Mutations at the interface of an antibody Fv with the phosphocarrier protein HPr

Target, HPr from Eubacteriales: MRQFDYVIKDPEGLHARPAGLLVQCAKECTSKISISTSQASADAKKLFKVMGLGVASGEKFTVTVEGKDEAVDSDKIRAFLEANL

Starting Fv: VH: QVQLQESGPGLVKPSETLSLTCTVSGGSNGLTYDSWIRQPPGKGLEWIGYIDRTGNTYYNPSLKSRVTISVDTAKNQFSLNLNSVTAADTAVYYCARRPYYILDDDDPVRLTVVWGQGTPVTVSS VL: DIVMTQSPLSLPVTPGEPASMSCRSSQSLLALDDIYMLDWYLQKPGQSPQLLIYLASNRASGVSDRFSGSGSGTNFTLKISRVEAEDVGVYYCMQSLFLPITFGPGTKVDIK

This is the structural model for those sequences.
């Protein structure tokens, strides 16, 4: 299991466009990926669940990655977030 | 059954602040986007902004320096303040509530968006 | 900002006949897979807007199956299989993929 925190910088937070980008990245991975806040958790491969977290710009969330490819997938998600969101 | 009603003054003087309140009755929980939209006479719809379930606000950049949307959860209300109004701000103002999408392919639950009836606001001396 | 355009701007109709109108966006409205963040609203004379279609093709609660939405990318269509007098009004498309949310200019449907 790999886990890391991220502070989203996109001015829309995890709204429709940014959520779609993150979910698409997560769906390219074989690992089980979840996104958590202090109040809720969502499967990172489910668009409307991720949107429903209500993550605002500048807000922290936790990514959890679990599976045989978790090291590669964790690095992919972190790099994607840092480059795009 | 959710209902929305706009309230506030129908006439505002130039340079003053327009203040409107949307009262929500019969409503669901806090899993919604609560929005303000306006329509100048004889024209189309313009999105002003919304407030999400966590209290974060998002505004149309064309109005961002003048607009504030807020919520009063105790009164089940959300409000619009638009500063420094001009004649260009004359419009019918609508509030609307959109639930978050919760789609289940095995359960054909259909979404709706609830709008208030609209309140006309005139900016005039 | 995402520019939404609609065609035609005026659509005279005859009750009982089909009607069709289009909406185009300046960028793709694809959020994920085949999910397009494009909604259709009807504003009947003297009323507030009402949701007809969400996510390009889903009918909202209480909306007649005479209405259907289709399209992808930047091109979307609303169809009415058999026009009724109560369908008179202005039809707006709205995109919600990008902020700010933007509406098309509307297609005004009137009885001939």
């Amino acid at each position: 299991m790999r886990q890391f925190d991220y502070v989203i910088k996109d001015p829309e937070g995890l709204h429709a466009r940014p959520a779609g980008l993150l979910v698409q990245c997560a769906k390219e991975c074989t690992s089980k990926i979840s996104i958590s806040t202090s109040q809720a958790s969502a499967d990172a491969k489910k668009l409307f669940k991720v949107m429903g977290l209500g993550v605002a710009s500048g807000e922290k969330f936790t990514v959890t990655v679990e599976g045989k490819d978790e090291a590669v997938d964790s690095d992919k998600i972190r790099a994607f977030l840092e480059a795009n969101l | 059954q959710v209902q929305l009603q706009e309230s506030g003054p129908g006439l505002v003087k130039p340079s003053e602040t327009l203040s409107l309140t949307c009262t929500v009755s019969g409503g669901s929980n806090g899993l919604t986007y609560d929005s303000w939209i306006r329509q100048p006479p004889g024209k189309g719809l313009e999105w002003i902004g919304y407030i999400d379930r966590t209290g974060n606000t998002y505004y149309n950049p064309s109005l961002k320096s003048r607009v504030t949307i807020s919520v009063d959860t105790a009164k089940n209300q959300f409000s619009l303040n638009l500063n420094s109004v001009t004649a260009a701000d004359t419009a019918v103002y609508y509030c609307a509530r959109r639930p978050y999408y919760i789609l289940d392919d095995d359960d054909p639950v259909r979404l709706t968006v609830v709008w208030g009836q609209g309140t006309p606001v005139t900016v005039s001396s | 900002d995402i520019v939404m355009t609609q065609s035609p701007l005026s659509l005279p109709v005859t009750p009982g006949e089909p009607a069709s109108m289009s909406c185009r966006s300046s960028q793709s409205l694809l959020a994920l897979d085949d999910i397009y963040m494009l909604d259709w609203y009807l504003q009947k004379p003297g009323q507030s807007p009402q949701l007809l279609i969400y996510l390009a093709s889903n009918r909202a609660s209480g909306v007649s199956d005479r209405f259907s939405g289709s399209g992808s990318g930047t091109n979307f269509t609303l169809k009415i299989s058999r026009v009724e007098a109560e369908d008179v009004g202005v039809y707006y498309c709205m995109q919600s993929l990008f902020l700010p949310i933007t509406f098309g200019p509307g297609t005004k449907v009137d009885i001939k």

The site comprised two helical stretches of HPr, A16 to K27 and L47 to L53, and the adjoining loops around H15 and G54. Initially, the light chain (LC) lay mainly against the helices, while the heavy chain (HC) reached H15, F48 and the stretch from G52 to A56. Antibody residues carry an HC or LC prefix and are numbered sequentially along each chain; unprefixed residues belong to HPr. All structures and binding outcomes described here were predicted computationally, not measured. Each step was built on and compared with the reference, the best design up to that point.

1. In HC D34W + LC M37F, the aspartate in CDR-H1 had made no steady contact, and the methionine in CDR-L1 had touched A16. The variant's interface was predicted to bind better, and it became the reference. LC F37 reached A16, L47, F48 and M51, suggesting that its ring filled a hydrophobic hollow. HC W34 made no steady contact, though an indirect contribution remained possible.

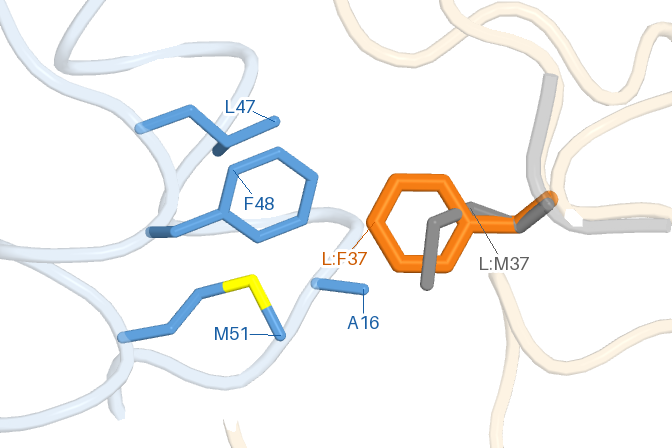
LC M37F beside A16, L47, F48 and M51, with the old side chain gray, the new one orange and target residues blue. Here and below, any dashes link polar atoms that lie close in one sampled model; a bond that most other predictions lack is treated as absent in the text.

2. HC Y50I + LC L97G replaced a CDR-H2 tyrosine hydrogen-bonded to H15 and a CDR-L3 leucine that lay against A16 and R17, bonding backbone to backbone with the latter. Predicted affinity decreased, and the reference stood. HC I50, lacking a hydroxyl, lost H15, while LC G97 only grazed the target. Either loss could have been responsible.

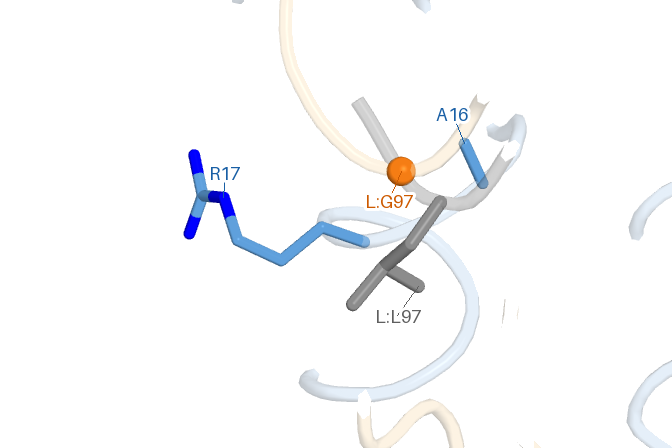
LC L97G with A16 and R17.

3. LC L32K + LC S96D altered a CDR-L1 leucine resting on V23 and L47 and a CDR-L3 serine that brushed H15 and A16. On this prediction, binding would be far weaker, and the pair was discarded. No reliable pose emerged. The lysine plausibly suffered from bringing a positive charge onto a hydrophobic surface near K27.

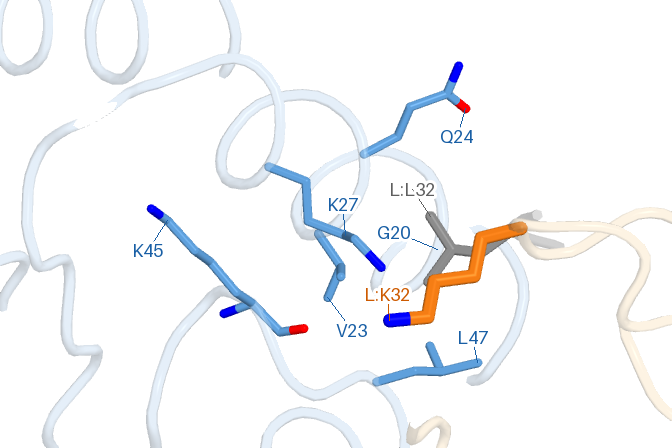
LC L32K, overlaid on the earlier design's pose, with V23, K27, L47 and neighbors.

4. LC I35F + LC F37L exchanged an isoleucine touching L47 and F48 and the ring spanning A16, L47, F48 and M51. The variant was predicted to be much less able to bind and was not kept. LC F35 retained only F48, and LC L37 only A16. Both remained hydrophobic, so shape appeared to matter as well as chemistry.

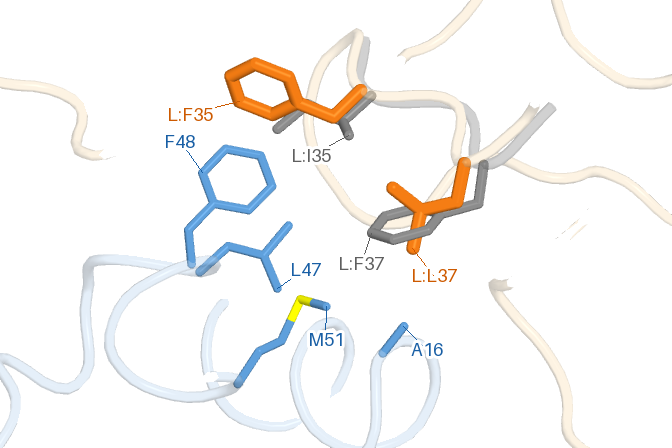
LC I35F + LC F37L with A16, L47, F48 and M51.

5. HC Y50L + LC L97V revisited the tyrosine bonded to H15 and the leucine against A16 and R17. The modelled interface bound worse, leaving the reference unchanged. HC L50 made no steady contact, and LC V97 lost the backbone bond to R17. As in step 2, the cost could have come from either position.

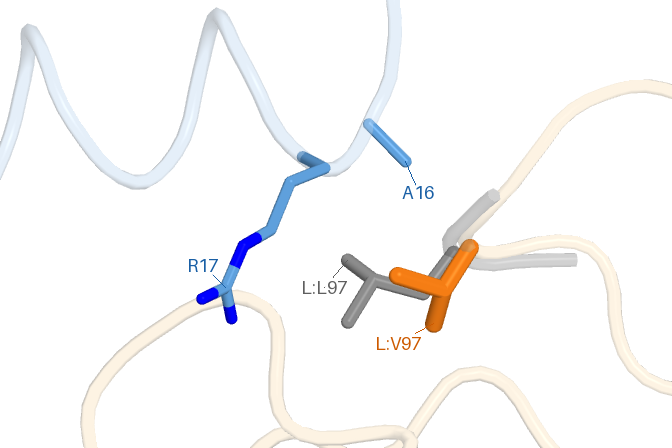
LC L97V with A16 and R17.

6. HC N56R + LC F37K replaced a CDR-H2 asparagine, which touched A56 and bonded to the G54 backbone, and the ring in the hydrophobic hollow. Computed affinity fell sharply, and the variant was rejected. Its pose could not be assigned with confidence. Burying a lysine among nonpolar residues was a likely penalty, although the arginine may have added to it.

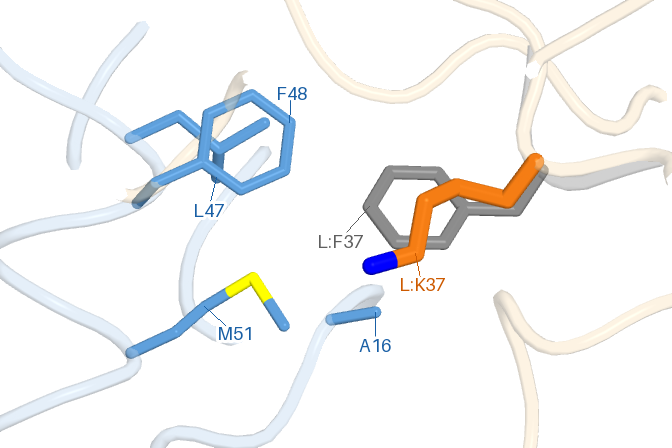
LC F37K, overlaid on the earlier design's pose, with A16, L47, F48 and M51.

7. LC L32V + LC L97F changed two leucines, the first against V23 and L47, the second against A16 and R17. On this prediction, binding would be stronger, and the variant became the reference. LC V32 kept both partners and added Q24, while LC F97 preserved the leucine's contacts, including the backbone bond. HC D105 gained K46 as HC D104 lost K49. A closer nonpolar fit was plausible, but neither mutation could be credited alone.

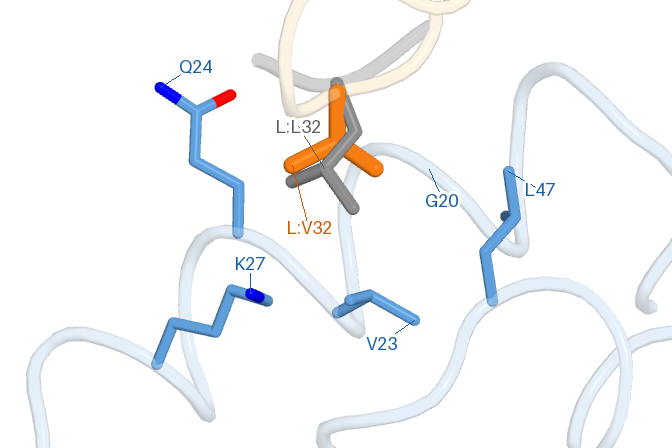
LC L32V with G20, V23, Q24, K27 and L47.

8. HC Y58S + LC A31F altered two lightly engaged residues, a CDR-H2 tyrosine near E12, V55 and A56 and a CDR-L1 alanine near A16, G20 and L47. The variant was expected to be far less able to bind and was set aside. No dependable pose was found. The phenylalanine may have been too large for the space against the helix.

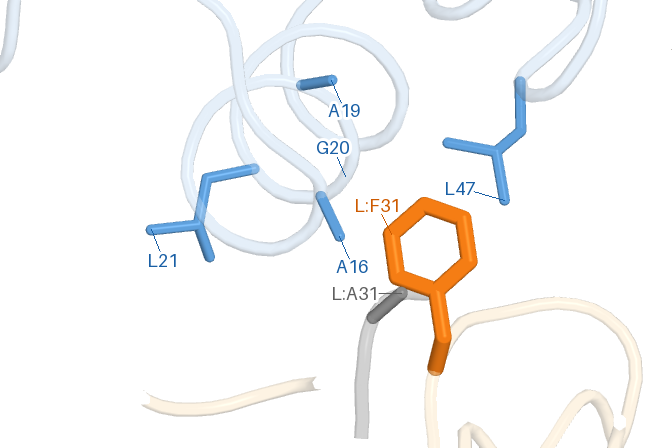
LC A31F with A16, A19, G20, L21 and L47.

9. LC F37Y + LC F97D replaced the ring in the hollow and the ring against A16 and R17. The interface was predicted to bind far worse, so the reference remained. The pose was again uncertain. The hollow may not have accommodated a hydroxyl, or the aspartate, despite the nearby positive charge of R17, may have been a poor substitute for nonpolar bulk.

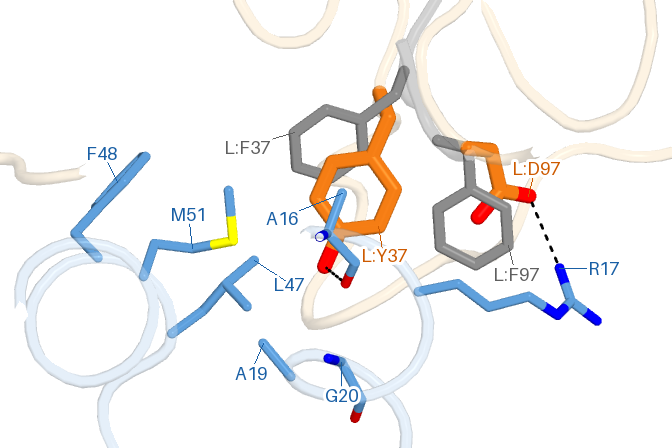
LC F37Y + LC F97D with A16, R17, L47, F48, M51 and neighbors.

10. HC T54N + LC A31F changed a CDR-H2 threonine that skimmed Q39, L53 and G54, together with the alanine near A16, G20 and L47. Predicted affinity dropped steeply, and neither mutation was retained. The pose shifted, with LC F31 against G20 and L21 and HC N54 bonded to E59 and the S57 backbone. The HC bonds to H15 and G52 were lost. Together with step 8, this suggested that bulk at LC 31 displaced the antibody.

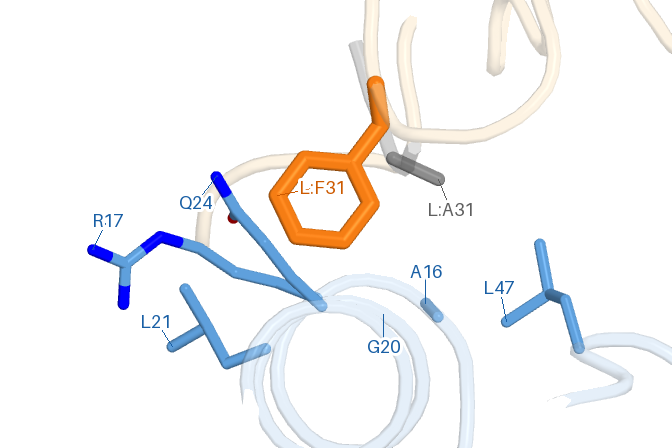
LC A31F with A16, G20, L21, L47 and neighbors.

11. HC R53P + HC D104N replaced a CDR-H2 arginine bonded to the G52 backbone and a CDR-H3 aspartate without steady contacts. On this prediction, binding would be about the same, and the reference stood. HC P53 lost the bond, and HC N104 only brushed K49. New hydrogen bonds, from HC D52 to H15 and HC Y100 to the F48 backbone, may have compensated.

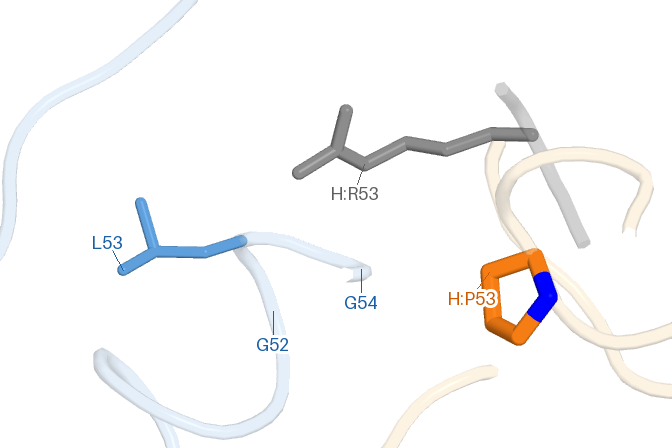
HC R53P with G52, L53 and G54.

12. HC Y100D + LC F37A removed a CDR-H3 ring lying against G52 and the ring contacting A16, L47, F48 and M51. The variant was predicted to be much less able to bind and was dropped. Neither new residue held a steady contact, and the antibody shifted, losing its bonds to H15 and G52. A new salt bridge from HC R53 to E59 apparently could not make up for the lost packing.

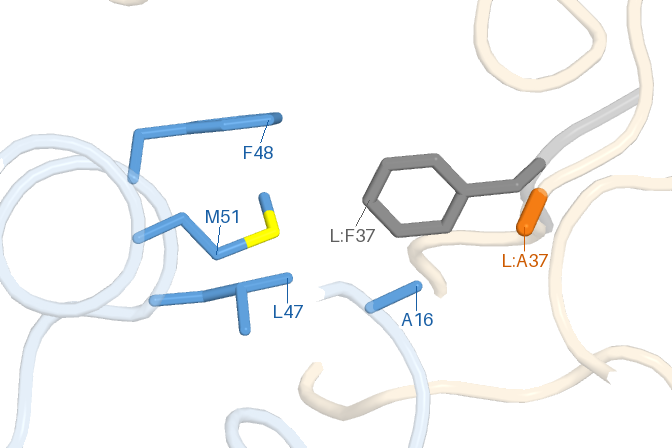
LC F37A with A16, L47, F48 and M51.

13. HC R53H + HC P99Q changed the arginine bonded to the G52 backbone and a CDR-H3 proline with no steady contact. The modelled interface bound better, making this the reference. HC H53 kept the bond and also settled against G52. HC L31 gained M51, HC Y100 gained F48 and HC I102 gained K49, while HC D105 lost K46. HC Q99 made no steady contact, but removing the proline may have let CDR-H3 fit more closely.

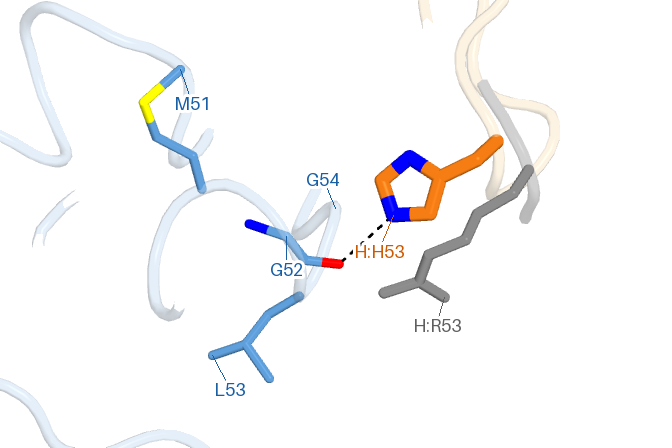
HC R53H with M51, G52, L53 and G54.

14. HC D105E + LC S96D altered a CDR-H3 aspartate without steady contacts and the serine that grazed A16. Predicted affinity was maintained, and the reference was kept. HC E105 brushed K46, and the LC D96 backbone bonded to H15, where packing from HC Y50 and HC Y58 gave way to HC Y33. Tolerance of LC S96D here pointed to LC L32K as the main liability in step 3, although the backgrounds differed.

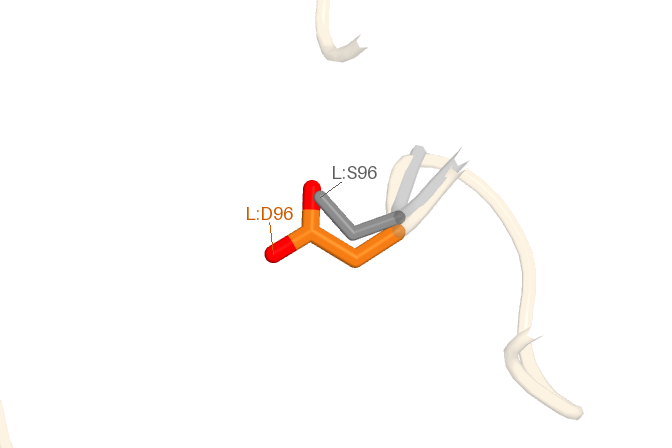
LC S96D, with no target residue close enough to be drawn.

15. HC L31V + HC D104M replaced a CDR-H1 leucine touching M51 and the aspartate at the margin of K49. On this prediction, binding would be essentially no different, so neither was adopted. HC V31 still reached M51, suggesting that a shorter aliphatic side chain sufficed. HC M104 made no steady contact, and HC I102 lost F48 and K49 without evident cost.

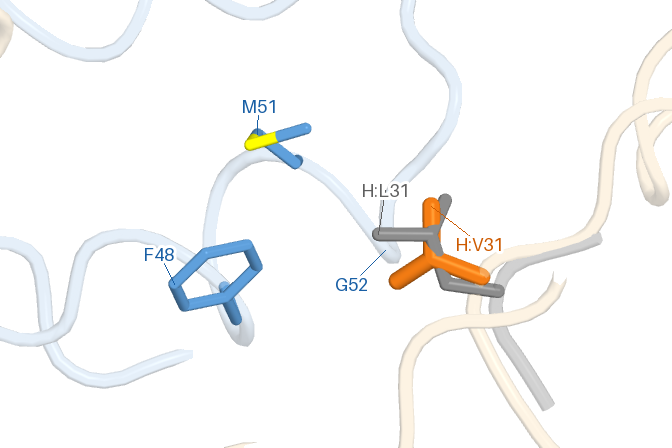
HC L31V with F48, M51 and G52.

16. LC L55Y + LC F98M exchanged a CDR-L2 leucine against F48 and a CDR-L3 phenylalanine against R17. The variant was expected to be about as able to bind, and the reference remained. Both replacements kept those partners, although HC T54 lost its bond to G54. These positions seemed to accept more than one large side chain.

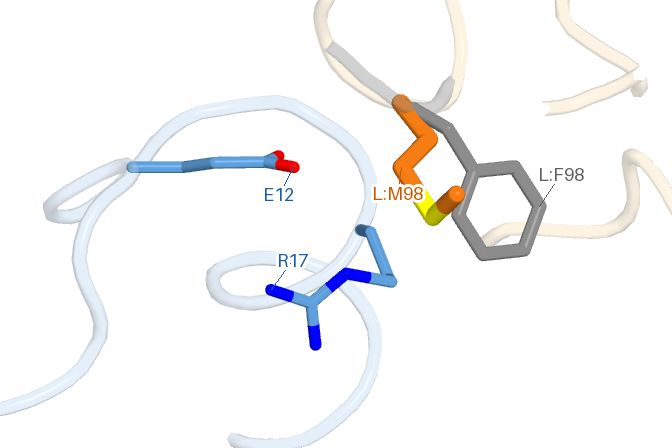
LC F98M with E12 and R17.

17. HC D104P + HC D106R replaced CDR-H3 aspartates lightly touching K49 and K46, respectively. The interface was predicted to bind about equally well, and the pair was not carried forward. Neither new residue made steady contact. Tolerance of even a charge reversal suggested that these acids contributed little.

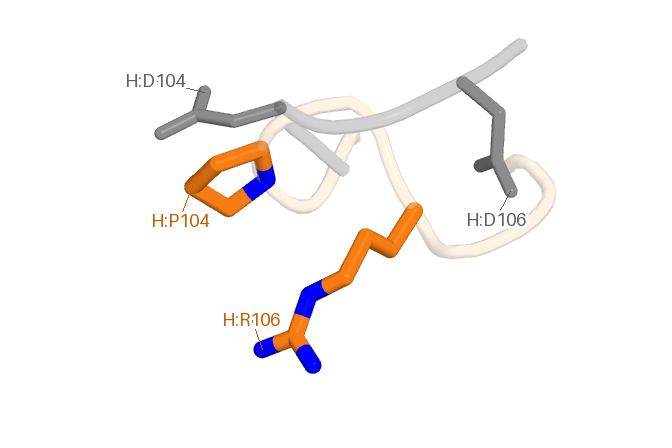
HC D104P + HC D106R, with the earlier binder overlaid on the new pose and no target residue close enough to be drawn.

The best design was that of step 13, carrying HC D34W + HC R53H + HC P99Q + LC L32V + LC M37F + LC L97F. It had a confidently modelled interface and was predicted to bind far better than the starting Fv.

Final Fv: VH: QVQLQESGPGLVKPSETLSLTCTVSGGSNGLTYWSWIRQPPGKGLEWIGYIDHTGNTYYNPSLKSRVTISVDTAKNQFSLNLNSVTAADTAVYYCARRQYYILDDDDPVRLTVVWGQGTPVTVSS VL: DIVMTQSPLSLPVTPGEPASMSCRSSQSLLAVDDIYFLDWYLQKPGQSPQLLIYLASNRASGVSDRFSGSGSGTNFTLKISRVEAEDVGVYYCMQSFFLPITFGPGTKVDIK

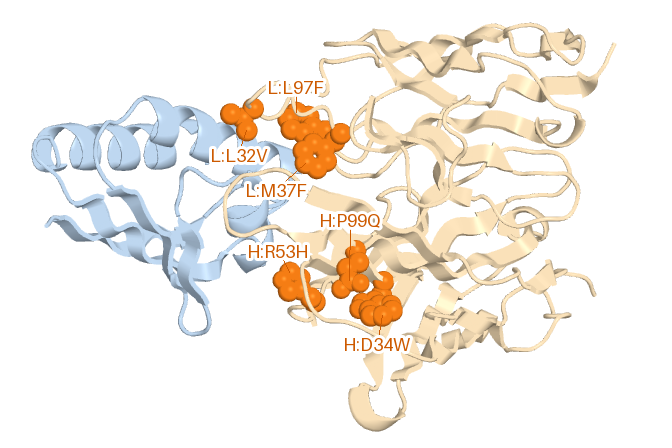
The final complex, with HPr pale blue, the Fv pale orange and side chains that differ from the start as orange spheres.

Because mutations came in pairs, preferences at single positions remained inferences. The predictions most consistently favored phenylalanine at LC 37, in the hollow formed by A16, L47, F48 and M51. Around it they favored a small residue at LC 31, aliphatic side chains at LC 32 and LC 35 against L47, and a large hydrophobic residue at LC 97 that preserved the backbone bond to R17. The salt bridge from LC D33 to K27 persisted but was never tested.

On the heavy chain, the predictions favored retaining HC Y50 at H15, with CDR-H2 hydrogen bonds to the G52 and G54 backbone and CDR-H3 packing around F48. HC 104 to 106 appeared permissive. They disfavored charged, hydroxyl-bearing or smaller replacements in the hollow, lysine at LC 32, bulk at LC 31, and small or acidic residues at LC 97.